Biochemist: The target is the UPF0311 protein ASR47_100672 from Burkholderiales, possibly just one domain: MIATKHLFDLTLRLGALVSLGPLAVGERRVAGIDGGILEGPQLRGQLLSGSDTQLLRADGVLEIDAAYVVRLEHGELLRIVNQGYRHGPAEVMARLASGEAVAPSEYFFRTVMRFETSAPALAWLNGAIAVAQAERQGGSVVLHAWQVL

The starting design is a 73-residue minibinder: NDEDLDKDDEEDRKFFEKFFEKDMKRALKKAKKGDGSESEADLLGRLKKRKKNFEELMEDFLKAKRRRKRRDQ

Predicted structure:
Amino acid sequence: MIATKHLFDLTLRLGALVSLGPLAVGERRVAGIDGGILEGPQLRGQLLSGSDTQLLRADGVLEIDAAYVVRLEHGELLRIVNQGYRHGPAEVMARLASGEAVAPSEYFFRTVMRFETSAPALAWLNGAIAVAQAERQGGSVVLHAWQVL
Amino acid sequence: NDEDLDKDDEEDRKFFEKFFEKDMKRALKKAKKGDGSESEADLLGRLKKRKKNFEELMEDFLKAKRRRKRRDQ
């Protein structure tokens, strides 16, 4: 059994969504991120920049391909690469798109995270992998990140 | 208990508001040192939008964290 430990929650305020229209691989769209709060047992910080280069596939799966830079409470900079999938029944996805509150158990939203930092006290993150359960909260996405041990 | 959750929310709000205020000061200082191509009205509009976004972000964060803590009780 793979052990895990809670690493942080990352709350991201969604910004403008810019579609490039249909491509052979699906609809490419870039989601801007207007702000973020990172909070966990060992880490607290705020988003400096980020975006999600999504791919909406013909089968209805949304591929997440995001990167964020966070400033942590002692001035450390942390880059997070976040990749995964969101999908569910078409009716549920339509409710989510309309801004309706949808329980996280009604859909699949899971990602994997990798990290980069030059901060000596956080060097252990450079070899860490986390998995995240994601959900919508108001106009934000919340990523509950768990370090794989 | 609710007293512990309320104390945690207040501590989180205080910390992240201070963090945000530092970012707003940095943004204003950078705009004043720029080439001056942005009008004052446009600058004030951008800062107002950032503050509104932060306020909404803070509420989303606190609601999600409180919901998680209630599940853990």

How does it sit?

Structural biologist: Every structure and binding outcome here is computed, not measured. Two binder helices lie across the target's strands. On the first, Phe15, Phe16 and Phe19 cover a patch including target Ile37, Arg44, Gln46 and Glu73. On the second, Leu57, Met58 and Phe61 gather around target Ile37, while Glu56 and Asp60 pair with target Arg13. Further along, binder Lys65, Arg67 and Arg68 form salt bridges to target Glu39, Glu135 and Asp9, respectively.

Biochemist: With that as the baseline, what does mutating the binder to Phe15→Arg + Phe19→Met + Leu57→Ile do?

Structural biologist: The mutant is a poorer predicted binder. Phe15 rested against target Arg44 and Glu73; arginine loses Glu73 and puts positive charge beside Arg44, which may repel it. Met19 covers less target surface than the ring did, while Ile57 keeps leucine's contacts.

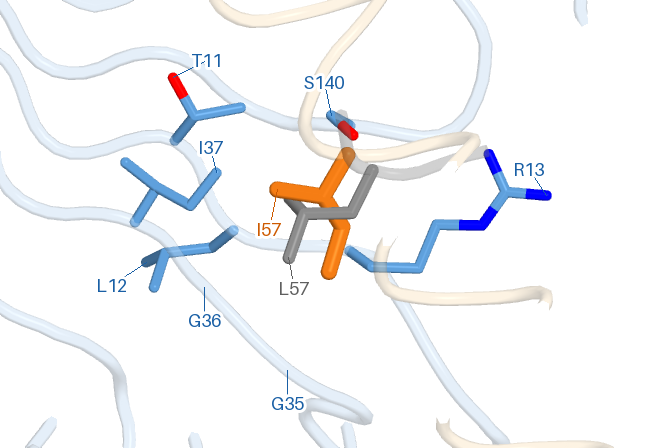
Leu57→Ile near target Thr11, Arg13 and Ile37, with the old side chain gray, the new one orange and target residues blue. Throughout, dashed lines are the polar contacts of just the one model drawn; the text counts only contacts that most of the models share.

Biochemist: And Lys63→Val + Ala64→Asp + Arg68→Lys?

Structural biologist: That is predicted to weaken binding. Val63 meets target Gln137, and Lys68 preserves the bridge to target Asp9. Asp64 gains a hydrogen bond to target His144, but unlike neutral alanine it brings negative charge near target Asp9 and Glu135, a plausible cost.

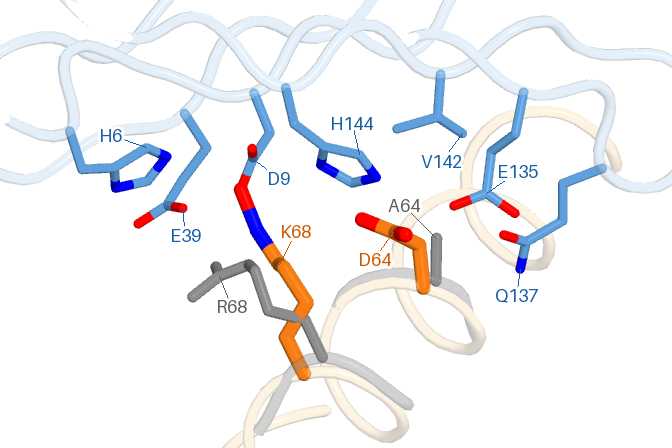
Ala64→Asp and Arg68→Lys near target Asp9, Glu135 and His144.

Biochemist: What about Phe16→Leu + Arg68→His?

Structural biologist: It is far inferior by the score, and the binder cannot be placed reliably. The mutations remove a ring lying over target Ile37, Glu39 and Gly45 and the arginine paired with target Asp9. Either loss could matter.

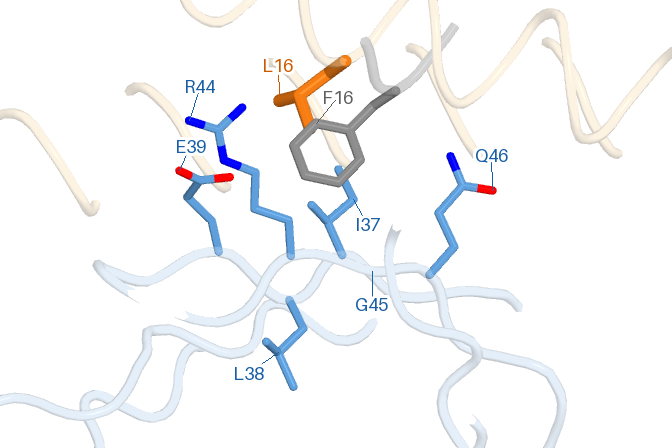
Phe16→Leu beside target Ile37, Glu39 and Gly45.

Biochemist: Leu57→Tyr + Ala64→Asn + Lys65→Arg?

Structural biologist: These are predicted to destabilize the complex, and the binder docks differently. Tyr57 leaves leucine's site between target Thr11, Arg13 and Ile37, perhaps being too large, and hydrogen-bonds to the backbone of target Gly36 and Leu47. Asn64 finds no lasting partner, and Arg65 trades target Glu39 for Asp34.

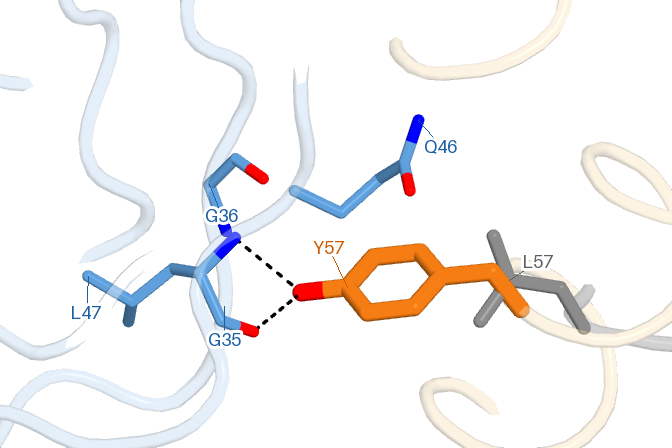
Leu57→Tyr near target Gly36, Gln46 and Leu47, with the old binder laid onto the new pose.

Biochemist: How does Phe15→Tyr + Asp23→Asn + Arg68→Glu fare?

Structural biologist: It is a much poorer predicted binder. Glu68 gives up the bridge to target Asp9 and sits near target Glu135, so repulsion probably replaces attraction. Tyr15 loses target Glu73, while Asn23, like the aspartate, only grazes target Gln46.

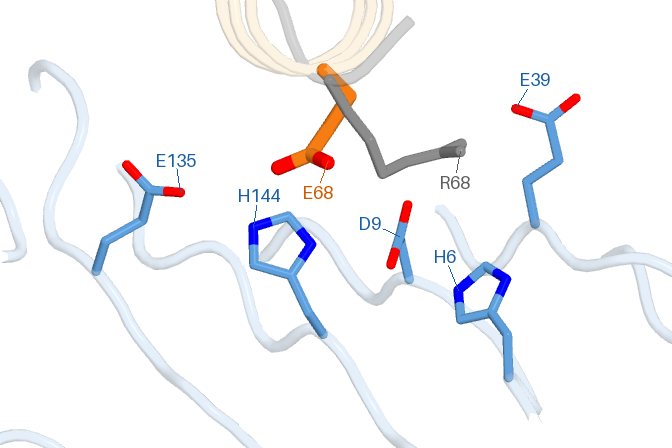
Arg68→Glu near target Asp9, Glu135 and His144.

Biochemist: And Phe15→Leu + Arg26→Ala + Arg68→Gly?

Structural biologist: The combination is predicted to be very harmful. Ala26 removes a positive charge near target Arg71, but Leu15 falls short of target Glu73. Gly68 has no side chain to offer target Asp9 and may also loosen the helix.

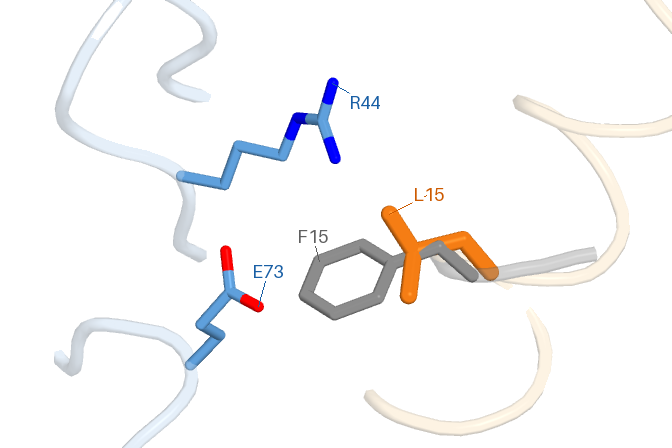
Phe15→Leu beside target Arg44 and Glu73.

Biochemist: What about just Phe19→Met + Leu57→Ile?

Structural biologist: This is a better predicted binder and becomes the baseline. Met19 retains target Gly45, Gln46 and Leu72 but releases Arg71 and Glu73. Ile57 fills leucine's site, from target Thr11 and Arg13 to Gly35, Gly36 and Ile37. The contacts don't explain the gain. The first mutant differed only by Phe15→Arg, so that mutation accounts for its poorer result.

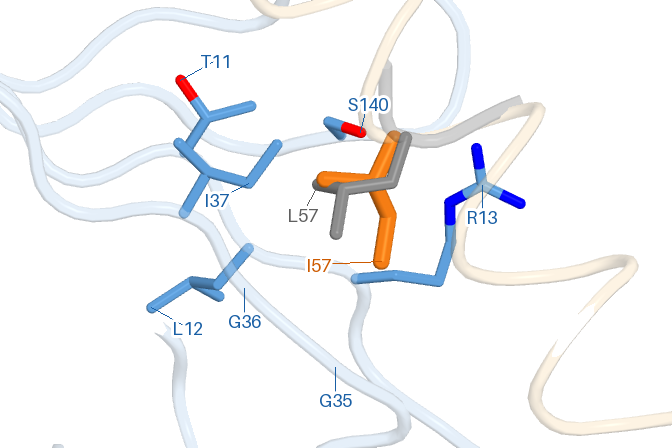
Leu57→Ile against target Thr11, Arg13, Gly35, Gly36 and Ile37.

Biochemist: From there, Arg26→Leu + Asp60→Glu + Ala64→Met?

Structural biologist: Binding is predicted to weaken. Asp60 bridged to target Arg13 and hydrogen-bonded to target Gly139 and Ser140. Glutamate loses these links despite having the same charge, suggesting that length matters. Met64 shifts from target Gln137 to Asp9 and His144, and Leu26 lets go of target Arg71.

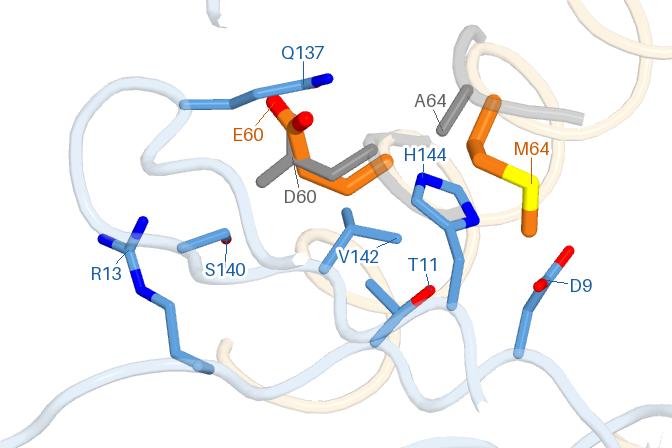
Asp60→Glu and Ala64→Met among target Asp9, Arg13, Ser140 and His144.

Biochemist: Ile57→Lys + Phe61→Leu + Arg67→Pro?

Structural biologist: These are predicted to destabilize the complex severely, and no trustworthy placement emerges. Lysine would put positive charge by target Arg13, and leucine shrinks the cover over target Thr11 and Ile37. Proline removes the bridge to target Glu135 and tends to break helices. Their separate effects are unknown.

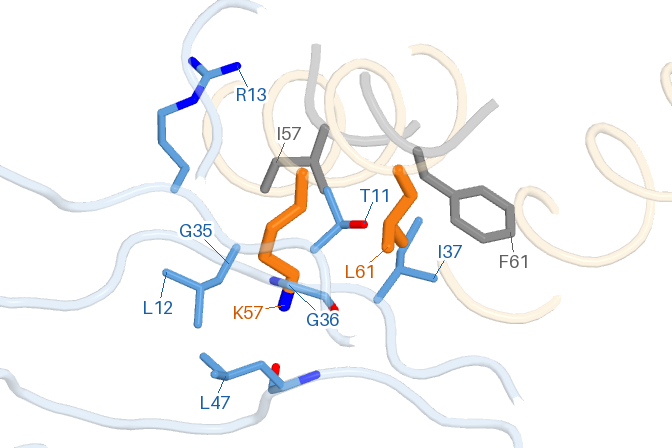
Ile57→Lys and Phe61→Leu near target Thr11, Arg13 and Ile37, with the mutant laid onto the earlier design's pose.

Biochemist: What happens with Phe20→Met + Glu56→Phe + Ala64→Glu?

Structural biologist: By the score, it is inferior. Glu64 leaves target Gln137 for Val142 and His144, bringing a probably unwelcome negative charge near target Glu135. Phe56 leans on target Arg13 in place of a salt bridge, and position 20 still only brushes target Gln46.

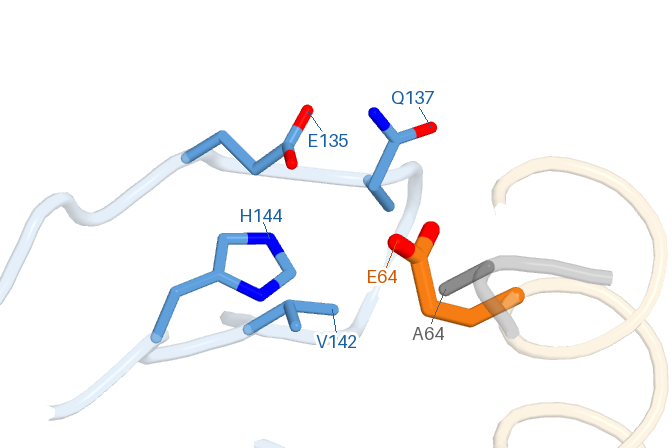
Ala64→Glu near target Glu135, Val142 and His144.

Biochemist: And Phe20→Leu + Glu56→Trp + Asp60→Ser?

Structural biologist: They are predicted to be harmful. Trp56 lies against target Arg13 and Ser60 keeps a hydrogen bond to target Ser140, but both salt bridges to that arginine vanish, which may be the cost. Leu20 stays peripheral.

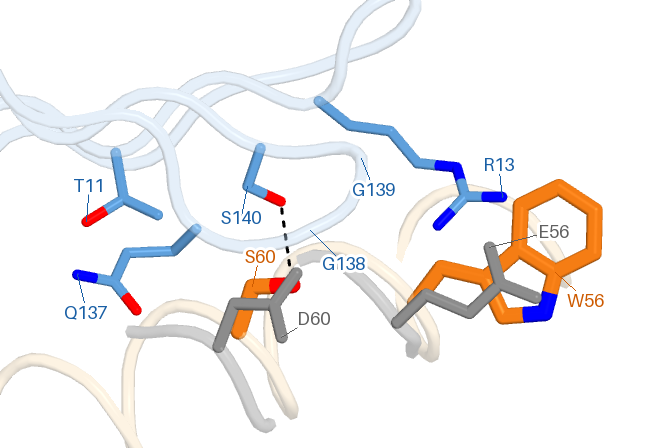
Asp60→Ser and Glu56→Trp near target Arg13 and Ser140.

Biochemist: Phe16→Trp + Asp60→Asn + Arg68→Gln?

Structural biologist: That is predicted to weaken binding greatly. Trp16 covers much the same patch as phenylalanine. Neutral Asn60 still hydrogen-bonds to target Ser140 but loses the bridge to Arg13, and Gln68 loses the bridges arginine makes in this baseline to target Asp9 and Glu39. The missing charges look the likelier cause.

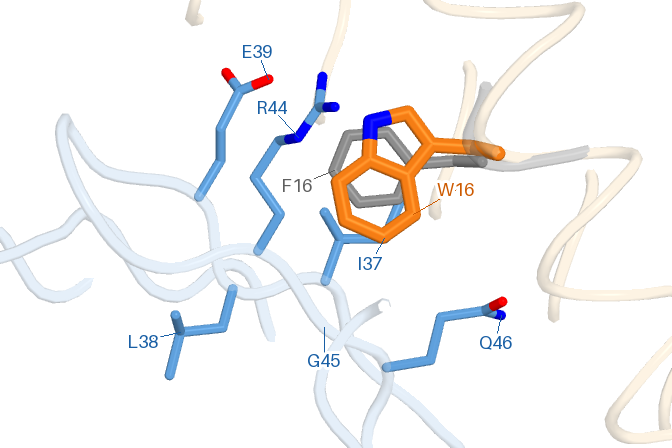
Phe16→Trp over target Ile37, Glu39, Arg44 and Gln46.

Biochemist: How about Glu56→Ala + Met58→Leu + Ala64→Val?

Structural biologist: This mutant is superior by the score and becomes the baseline, with Met19 and Ile57 retained. Val64 touches target Val142 as well as Gln137, plausibly because a compact nonpolar group fits there. Leu58 keeps methionine's contact with target Ile37, which binder Phe54 now joins. Ala56 gives up its bridge to target Arg13, but Asp60 keeps its own. No single mutation can be credited.

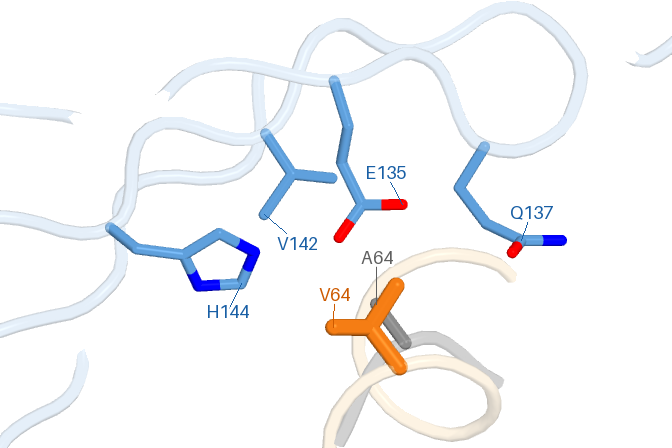
Ala64→Val beside target Gln137 and Val142.

Biochemist: Then Phe16→Trp + Ala56→Glu?

Structural biologist: The pair is predicted to be harmless, though no improvement, so the baseline stays. Trp16 extends to target Gly45 and Gln46 as binder Met19 loses its packing there, perhaps an even exchange. Glu56 restores a bridge to target Arg13.

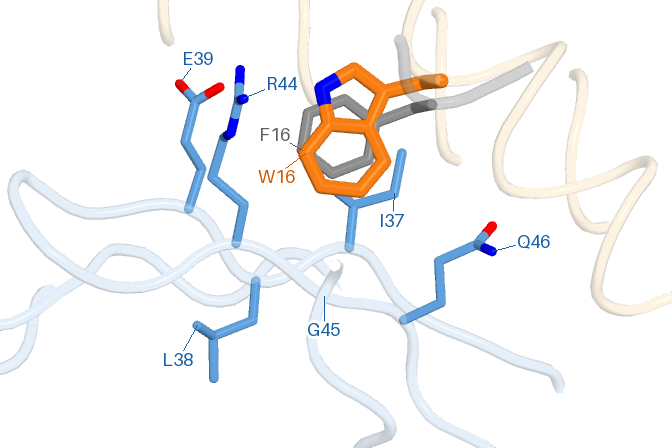
Phe16→Trp near target Ile37, Gly45 and Gln46.

Biochemist: And Leu44→Ala + Ala56→Glu?

Structural biologist: Predicted binding is essentially unchanged, as is the baseline. Binder position 44 has no persistent target contact with either residue. Glu56 again pairs with target Arg13, so that second bridge appears to add little.

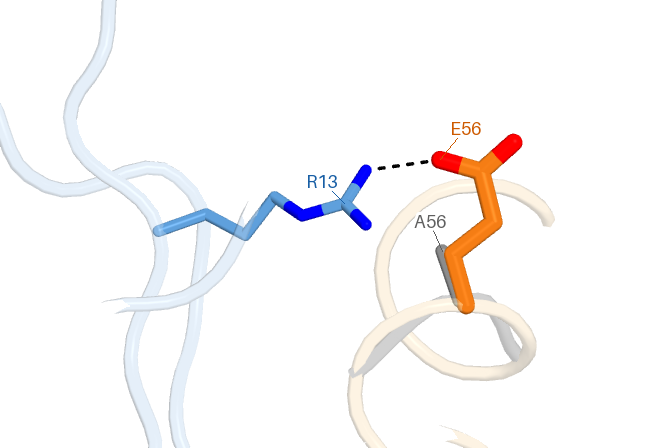
Ala56→Glu beside target Arg13.

Biochemist: What of Phe15→Trp + Phe20→Val + Asp60→Glu?

Structural biologist: It is a far poorer predicted binder. Trp15 swaps target Glu73 for Ile37, and Val20 only skims target Gln46, where Phe20 sits closely in this baseline. Glu60 hydrogen-bonds to target Ser140 but again misses Arg13, consistent with a need for aspartate's shorter reach.

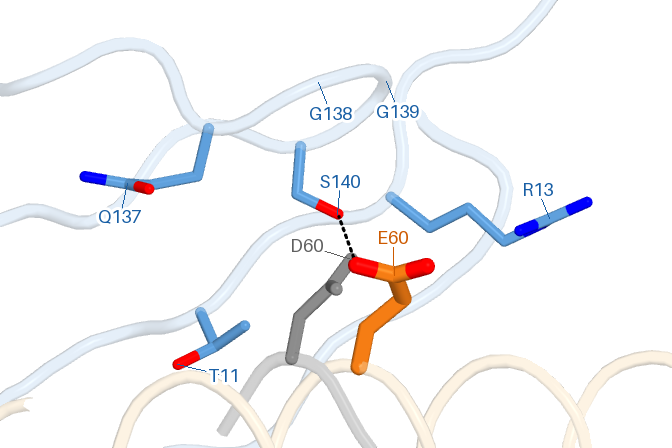
Asp60→Glu near target Arg13 and Ser140.

Biochemist: Phe20→Leu + Arg26→Tyr + Lys65→Glu?

Structural biologist: Together they are predicted to destabilize the complex markedly. Glu65 loses lysine's bridge to target Glu39 and approaches target Asp9, where like charges probably repel. Leu20 loosens the contact with target Gln46, and Tyr26 no longer meets target Arg71.

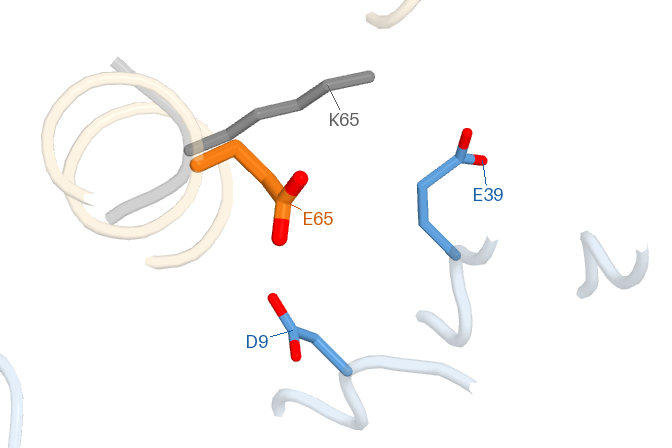
Lys65→Glu near target Asp9 and Glu39.

Biochemist: And Phe15→Arg + Ala56→Glu?

Structural biologist: The result is inferior by the score. Arg15 again loses target Glu73 and places its charge beside target Arg44. Glu56 regains its bridge to target Arg13, and since it appeared in both neutral mutants, Arg15 is the likely cause.

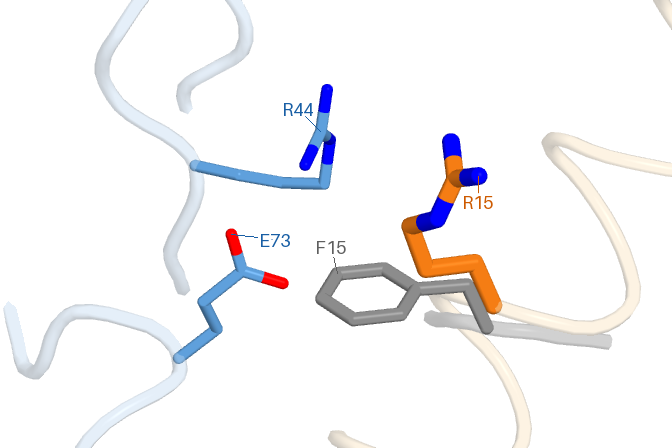
Phe15→Arg beside target Arg44 and Glu73.

Biochemist: Which design comes out best overall?

Structural biologist: The one carrying Phe19→Met + Glu56→Ala + Leu57→Ile + Met58→Leu + Ala64→Val. It is a better predicted binder than the start, with a confidently modelled interface. Its sequence is: NDEDLDKDDEEDRKFFEKMFEKDMKRALKKAKKGDGSESEADLLGRLKKRKKNFEAILEDFLKVKRRRKRRDQ

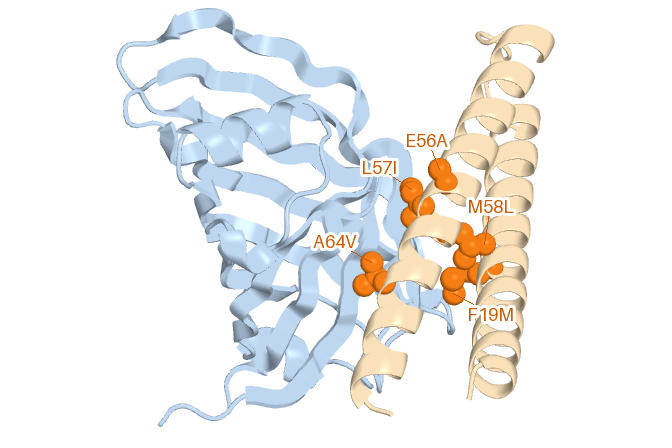
The final complex, with the target pale blue, the binder pale orange and side chains that differ from the start as orange spheres.

Biochemist: So what does this target want from a binder?

Structural biologist: The predictions favor a nonpolar center with matched charges alongside, though most positions were only changed in combination. On the binder's first helix, they favor phenylalanine at 15 spanning target Arg44 and Glu73, an aromatic ring at 16 over target Ile37 and Glu39, and Met19 and Phe20 by target Gln46. On the second, Ile57, Leu58 and Phe61 surround target Ile37, and a compact nonpolar residue such as valine at 64 meets target Gln137 and Val142.

For charges, they favor aspartate at 60, linking target Arg13 and Ser140, and Lys65, Arg67 and Arg68 facing target Glu39, Glu135 and Asp9. Binder position 56 can be alanine or glutamate. The changes to avoid, by these predictions, are positive charge at 15, tyrosine or lysine at 57, lengthening or neutralizing Asp60, proline at 67, losing Arg68, and acids at 64, 65 or 68, where the target is already negative.